Biochemist: The target is an outer membrane protein from Hyphomicrobiales, possibly just one domain of it, and the site combines strands with loops. The binder is a helical minibinder.

Target sequence: MSKRTVAGLAFSLVSVVAAQAADLPATRFAPPVVSLPVFTWTGVYAGLNAGAAFSGSERPRYSEGAGFVGLNPGTLSGFQRSRGQTGFVGGGQLGFNRQIGSVVLGVEADIQHADLSRRRSGAGTLPNVPAGFTDNDTLTARSRLDYLGTVRGRIGFLPTERLMVYATGGLAYGGVTTRTAYTDIGTGAFFPGGINVIPYAGSRSATQVGYVAGGGIEYAFTDRLSAKIEGIYADLGSSSVTARYTGTGGTGPTDTYTVREPNRFGLVRAGLNYRFTEL

Starting binder sequence: MDEEIKLRFKFILHRFRNVIKALYYLKKAISTDSDIDTILKYAAKLDYAISDFLDYLEDSLKYFKKVSQ

Structure prediction before any mutation:
Amino acid sequence: MSKRTVAGLAFSLVSVVAAQAADLPATRFAPPVVSLPVFTWTGVYAGLNAGAAFSGSERPRYSEGAGFVGLNPGTLSGFQRSRGQTGFVGGGQLGFNRQIGSVVLGVEADIQHADLSRRRSGAGTLPNVPAGFTDNDTLTARSRLDYLGTVRGRIGFLPTERLMVYATGGLAYGGVTTRTAYTDIGTGAFFPGGINVIPYAGSRSATQVGYVAGGGIEYAFTDRLSAKIEGIYADLGSSSVTARYTGTGGTGPTDTYTVREPNRFGLVRAGLNYRFTEL
Amino acid sequence: MDEEIKLRFKFILHRFRNVIKALYYLKKAISTDSDIDTILKYAAKLDYAISDFLDYLEDSLKYFKKVSQ
């Protein structure tokens, strides 16, 4: 699914919302009966959100091409050591609700900037090398979520008129950049310059598509303004990056390795919504 | 020193290191009674590493002889 396709879906949602707001002929005829305003969640809303994203301690997958012999002992285990990461998210949402008794059905689209990255690193020494030689390597990877958007449905229950407790789910998409680098550093007494560096690197940037599920609470503190707190789990699938020799020289190694990073994370967000439709 | 000569020494050492590493993992797999699929994997990696090293070494020796004339 491309960025243009996702943008088209978000644009289509906005168009439908605008068209509904324009069709209110009943207010043009006298004598209207002015009923007491009754608060309802029904209508089109727009808002802002901010919060934190968390990446879990999931391990990356590492694999080698036929010619890539492997990492020094210790390097892979250090590289795969899991570390939770936290980042900021912030953006906006647009949605539509329809209240039916104590139940609210809705759709919501959002887009947000994300600042969530994970860095992994491992290093090792090759044992049993001949006297006068050393060999050390490092393997690193960096994965970054640049933005996240969702298109979700939600189902809410109203314990009170102004409090909604809801579950939500749908599609997620986000920009993910993954980089990996491997450097092997050898020394030996008979080499010119004494140090032999063999570098590999690879990088991939793509929009990843997946799913999102979660829930939250929204409270309407005026007839038009509400605040929400929500927790969301997102899974954008995995990113695979293949690394190749990056040093100088025409006859460098042709072997490769591949790192596969999961793109799963949670979000906790607070938001403010303004409802446009007066029903 | 000629830059190609330096590069060839660089890549000869890299391949030599690969042989050492492949041998290490094969010996470790045997000594820890790893399953047969793991042992065969590292045996294949060692075979490739040795062949690659010897092929590149031979090609490099031809180059060194050529430029020394």

Structural biologist: Binder helix 1 provides most of the interface, with some help from helix 2. Residues we discuss numbered 64 or higher are the target's, and lower numbers are the binder's. All structures and binding effects here are inferred by computation rather than observed.

Biochemist: Evaluate the effect of I20F on affinity.

Structural biologist: Predicted affinity increases. I20 lies against target L126 and P130. The phenylalanine keeps only P130, but binder Y24 takes up L126 and F16 gains target F133. A flat ring may suit this proline-rich loop and help its neighbours settle. This mutant becomes the parent sequence.

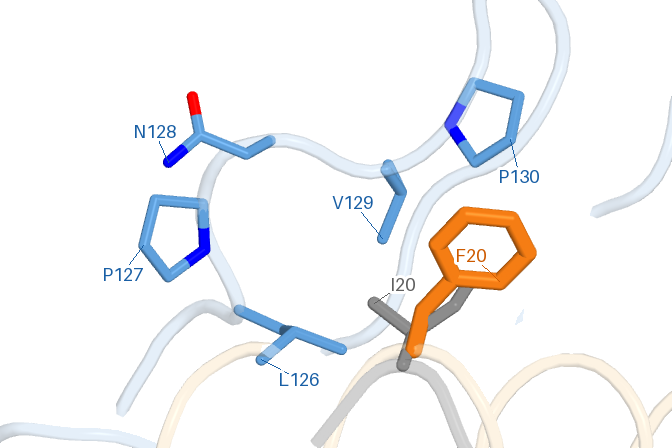
I20F beside target L126 and P130, with the old side chain gray, the new one orange and target residues blue. Here and below, any dashes link polar atoms that lie close in one sampled model; a bond that most other predictions lack is treated as absent in the text.

Biochemist: Is the combined effect of F9Y, K10N and Y56Q positive, negative or null?

Structural biologist: Null, as predicted. Position 9 moves from target F191 to P192. N10 keeps the backbone hydrogen bond to N196 but loses the lysine's contacts with V197 and I198, while Q56 still bonds to T251. New contacts elsewhere may offset the losses. The parent sequence stays.

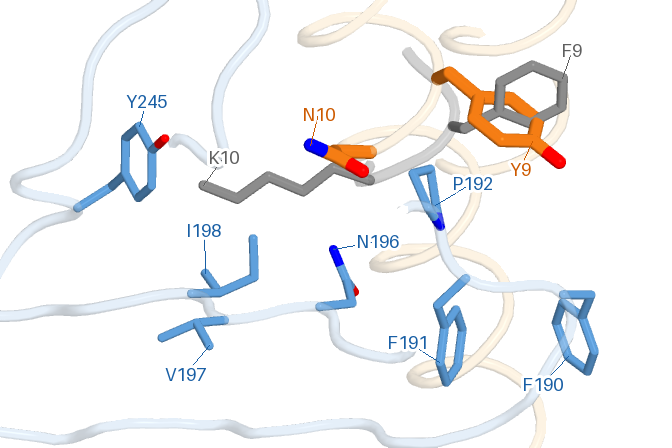
K10N and F9Y near target F191, P192, N196 and I198.

Biochemist: Would you expect F11K, H14L and N18A together to destabilise the complex?

Structural biologist: Yes, the predicted loss is large. In the parent sequence, F11 nestles among target I198, Y245 and T251 to P253, H14 touches I198, and N18 touches V69. The mutant cannot be placed reliably on the target. A charge in the F11 niche is a plausible cause, but these substitutions are not separated.

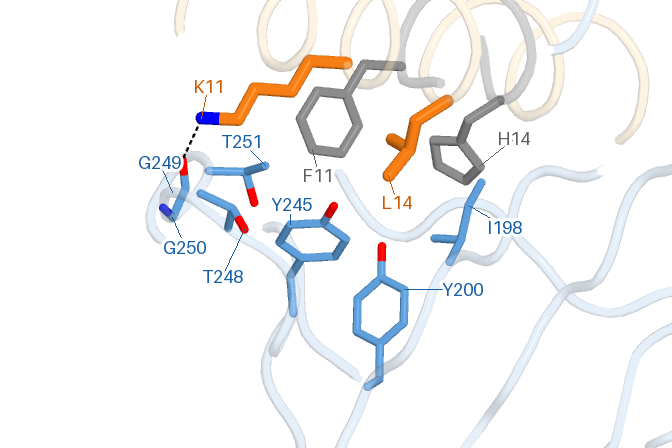
F11K and H14L with target I198, Y245 and T251.

Biochemist: Choose one label for K10R with R15M and Y56R: beneficial, detrimental or neutral.

Structural biologist: Detrimental to predicted binding. R10 trades target V197 and I198 for a bond to the I195 backbone. M15 reaches P253, where the arginine only grazed T251, and R56 bonds to the T251 backbone without the tyrosine's packing. Binder F16 also loses P130 and F133. No single substitution can be blamed.

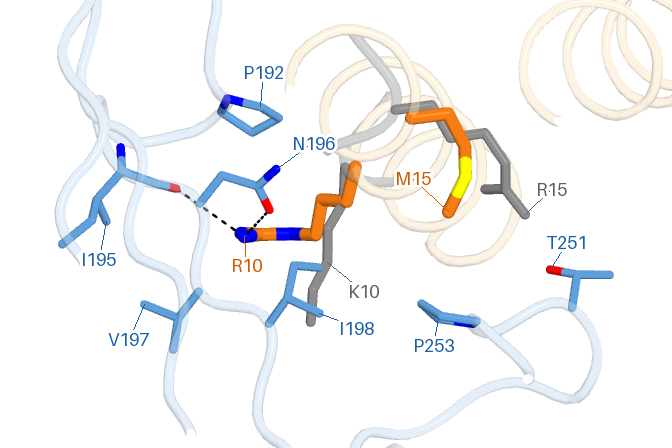
K10R and R15M near target I195, N196, T251 and P253.

Biochemist: What does H14F do to affinity?

Structural biologist: Computed affinity decreases. The histidine touches target I198, and the phenylalanine adds D184, Y200 and P253. However, binder K21 loses its salt bridge to D184. My inference is that a nonpolar ring beside that carboxylate disturbs the charge pairing, costing more than the extra contact earns.

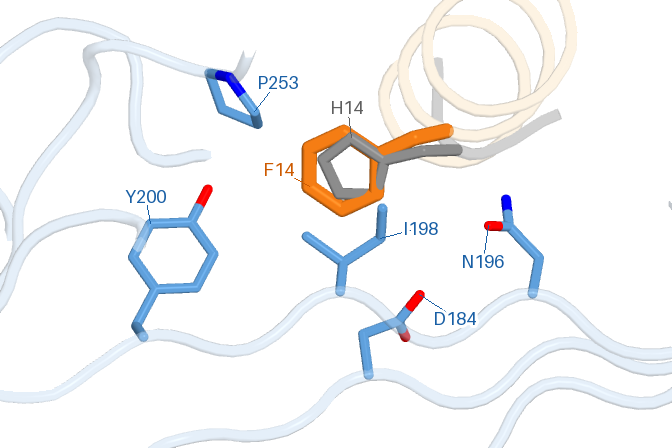
H14F among target D184, I198, Y200 and P253.

Biochemist: Is F11N positive, negative or null?

Structural biologist: Strongly negative in the prediction. Asparagine replaces all of the ring's packing with a hydrogen bond to the target T248 backbone. The binder shifts, and its K10 loses N196, V197 and I198. This suggests that a ring at position 11 helps seat the helix.

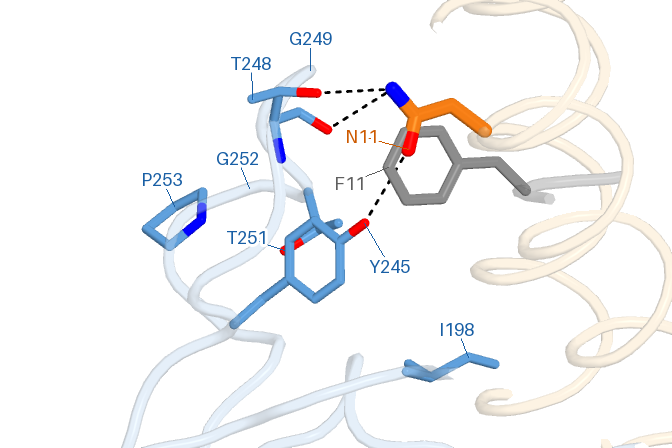
F11N with target I198, Y245, T248 and P253.

Biochemist: Would F9R, F11Y and L13E together destabilise the complex?

Structural biologist: No, it is predicted to be stabilised. R9 retains the contact with target F191. Y11 keeps the phenylalanine's packing and adds hydrogen bonds to Y245 and the T248 backbone. Where L13 only touched F191, E13 lies along G188, F190 and F191 and bonds to that loop's backbone. The credit belongs to the set, and all three enter the parent sequence.

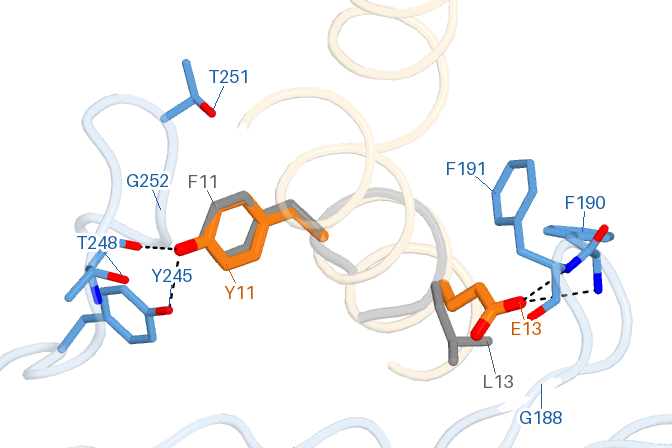
F11Y and L13E with target F190, F191, Y245 and T248.

Biochemist: Which label fits Y24K: beneficial, detrimental or neutral?

Structural biologist: Detrimental, by prediction. The tyrosine rests against target P73 and P127. Lysine touches L126 and bonds to the P127 backbone but abandons P73. Aromatic faces stack well on prolines, and a flexible chain probably cannot span the two loops in the same way.

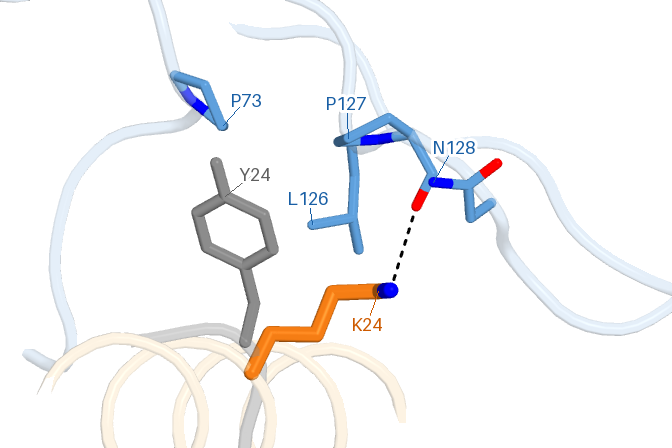
Y24K near target P73, L126 and P127.

Biochemist: Evaluate E13T.

Structural biologist: Modelled affinity decreases. The glutamate's packing and its bonds to the target F190 and F191 backbone disappear, and threonine only skims the loop. Those losses need not be the cause, since threonine's branched shape is also unfavourable in a helix.

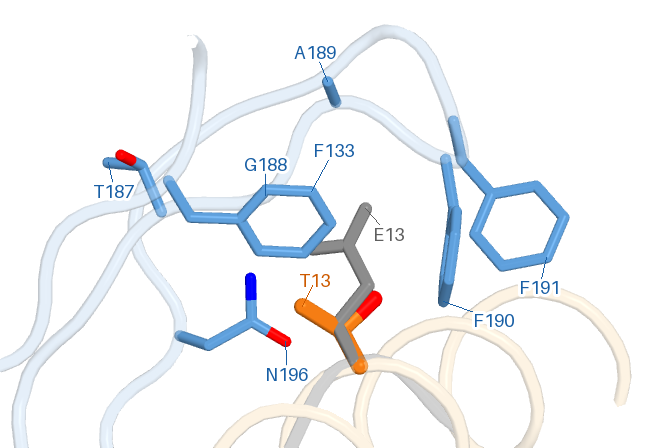
E13T beside target G188, F190 and F191.

Biochemist: Is the effect of R9L positive, negative or null?

Structural biologist: The predicted effect is null. Leucine leans on target F191 as arginine does, so the charge seems dispensable and a hydrocarbon stretch sufficient. The parent sequence keeps R9.

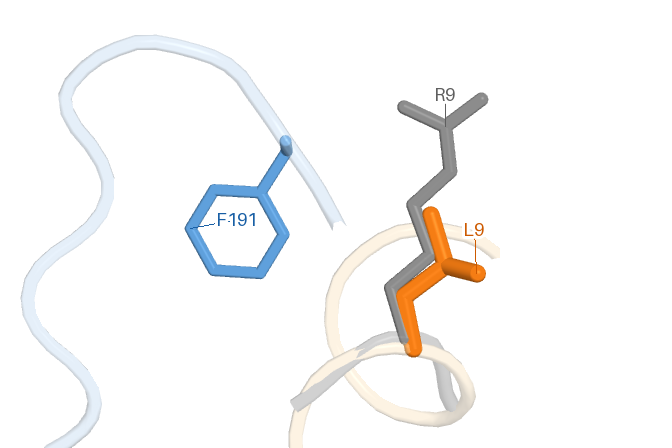
R9L next to target F191.

Biochemist: Would you expect E4K to destabilise the complex?

Structural biologist: No, predicted stability stays about the same. E4 only brushes target T251, and lysine finds no lasting partner. The position is probably too peripheral for charge reversal to matter, and E4 stays.

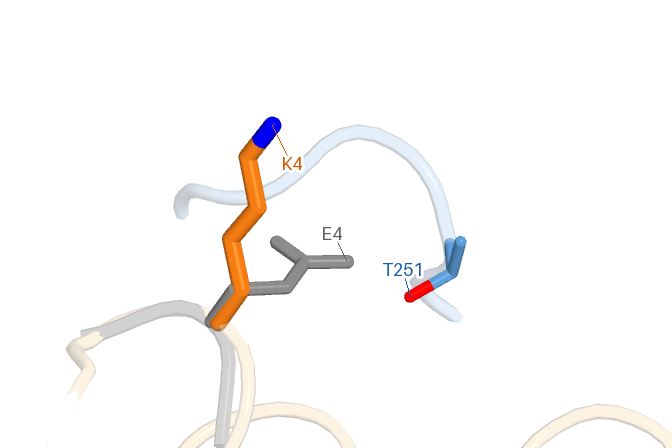
E4K near target T251.

Biochemist: Choose a label for I12V with F16Y and A22V.

Structural biologist: Neutral for predicted binding. V12 keeps target F191 but loses F190. Y16 holds F133 and F190 while exchanging P130 for A189. V22 makes fuller contact with V69 than alanine does. Gains and losses may cancel, and none of these is carried forward.

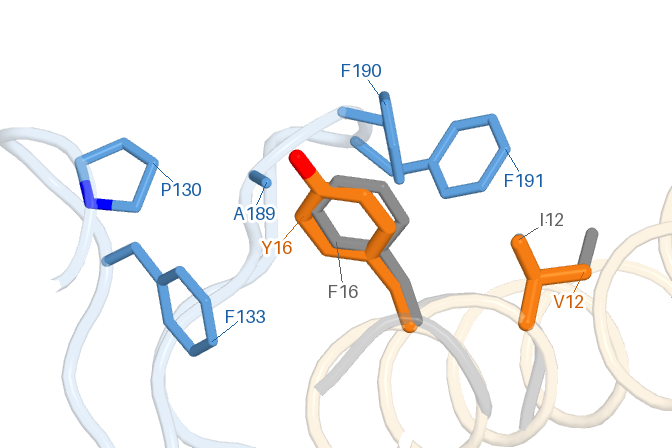
F16Y and I12V with target P130, F133, F190 and F191.

Biochemist: How does E13A affect affinity?

Structural biologist: There is no discernible effect on computed affinity. Alanine gives up the glutamate's bonds to the target backbone and just grazes F190 and N196. Those bonds therefore look optional, and the threonine penalty more likely reflects shape or helix preference. The parent sequence retains E13.

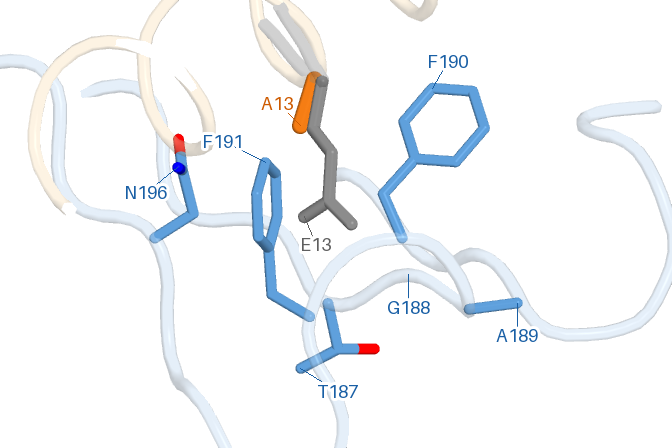
E13A beside target F190, F191 and N196.

Biochemist: Is A22I positive, negative or null?

Structural biologist: Negative, according to the prediction. Isoleucine presses against target V69, which alanine hardly reaches, and nothing else changes at the interface. The contacts do not explain the drop.

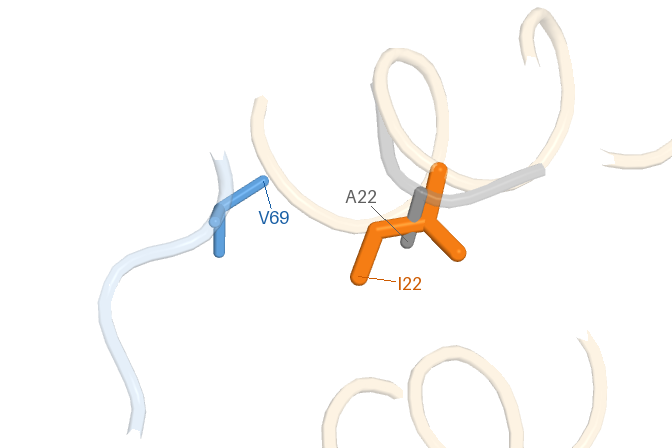
A22I next to target V69.

Biochemist: Would Y11H destabilise the complex?

Structural biologist: No, the modelled complex is stabilised. Histidine still lies against target Y245 and hydrogen-bonds to it and to the T248 backbone, though it gives up the tyrosine's packing with I198 and T251 to P253. In helix 2, K45 gains target G65 and Y48 gains V69, while Y56 loses T251. A compact polar ring may let the binder sit better. This mutant becomes the parent sequence.

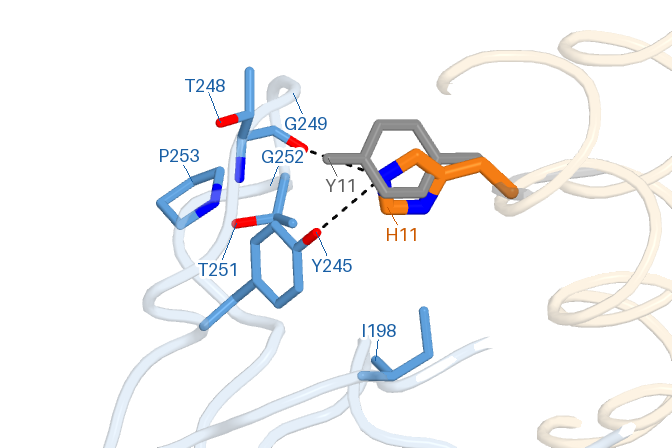
Y11H with target I198, Y245 and T248.

Biochemist: Which design is best overall?

Structural biologist: That last mutant, which differs from the start by F9R, F11H, L13E and I20F. Its predicted binding is far better, and its interface is modelled with confidence.

Final binder sequence: MDEEIKLRRKHIEHRFRNVFKALYYLKKAISTDSDIDTILKYAAKLDYAISDFLDYLEDSLKYFKKVSQ

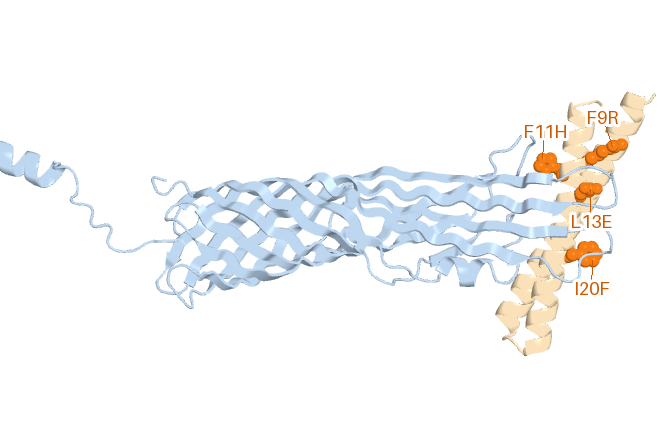
The whole final complex, with the target pale blue, the binder pale orange and side chains that differ from the start as orange spheres.

Biochemist: What does this target want from a binder?

Structural biologist: The predictions favor a ring at binder position 11, best a histidine that can bond to target Y245 and T248. They favor aromatics at 20 and 24 against the target prolines, and histidine over phenylalanine at 14. Binder R17 and K21 pair with the acidic patch of target D135 and D184, Y25 bonds to the L71 backbone, and K45 pairs with E64, though none of these is varied. Binder K10 and F16 also sit in the interface but change only alongside other substitutions.

There is latitude at binder position 4, at 9 for arginine or leucine, and at 13 for glutamate or alanine. The predictions argue against asparagine and probably lysine at 11, threonine at 13, isoleucine at 22 and lysine at 24.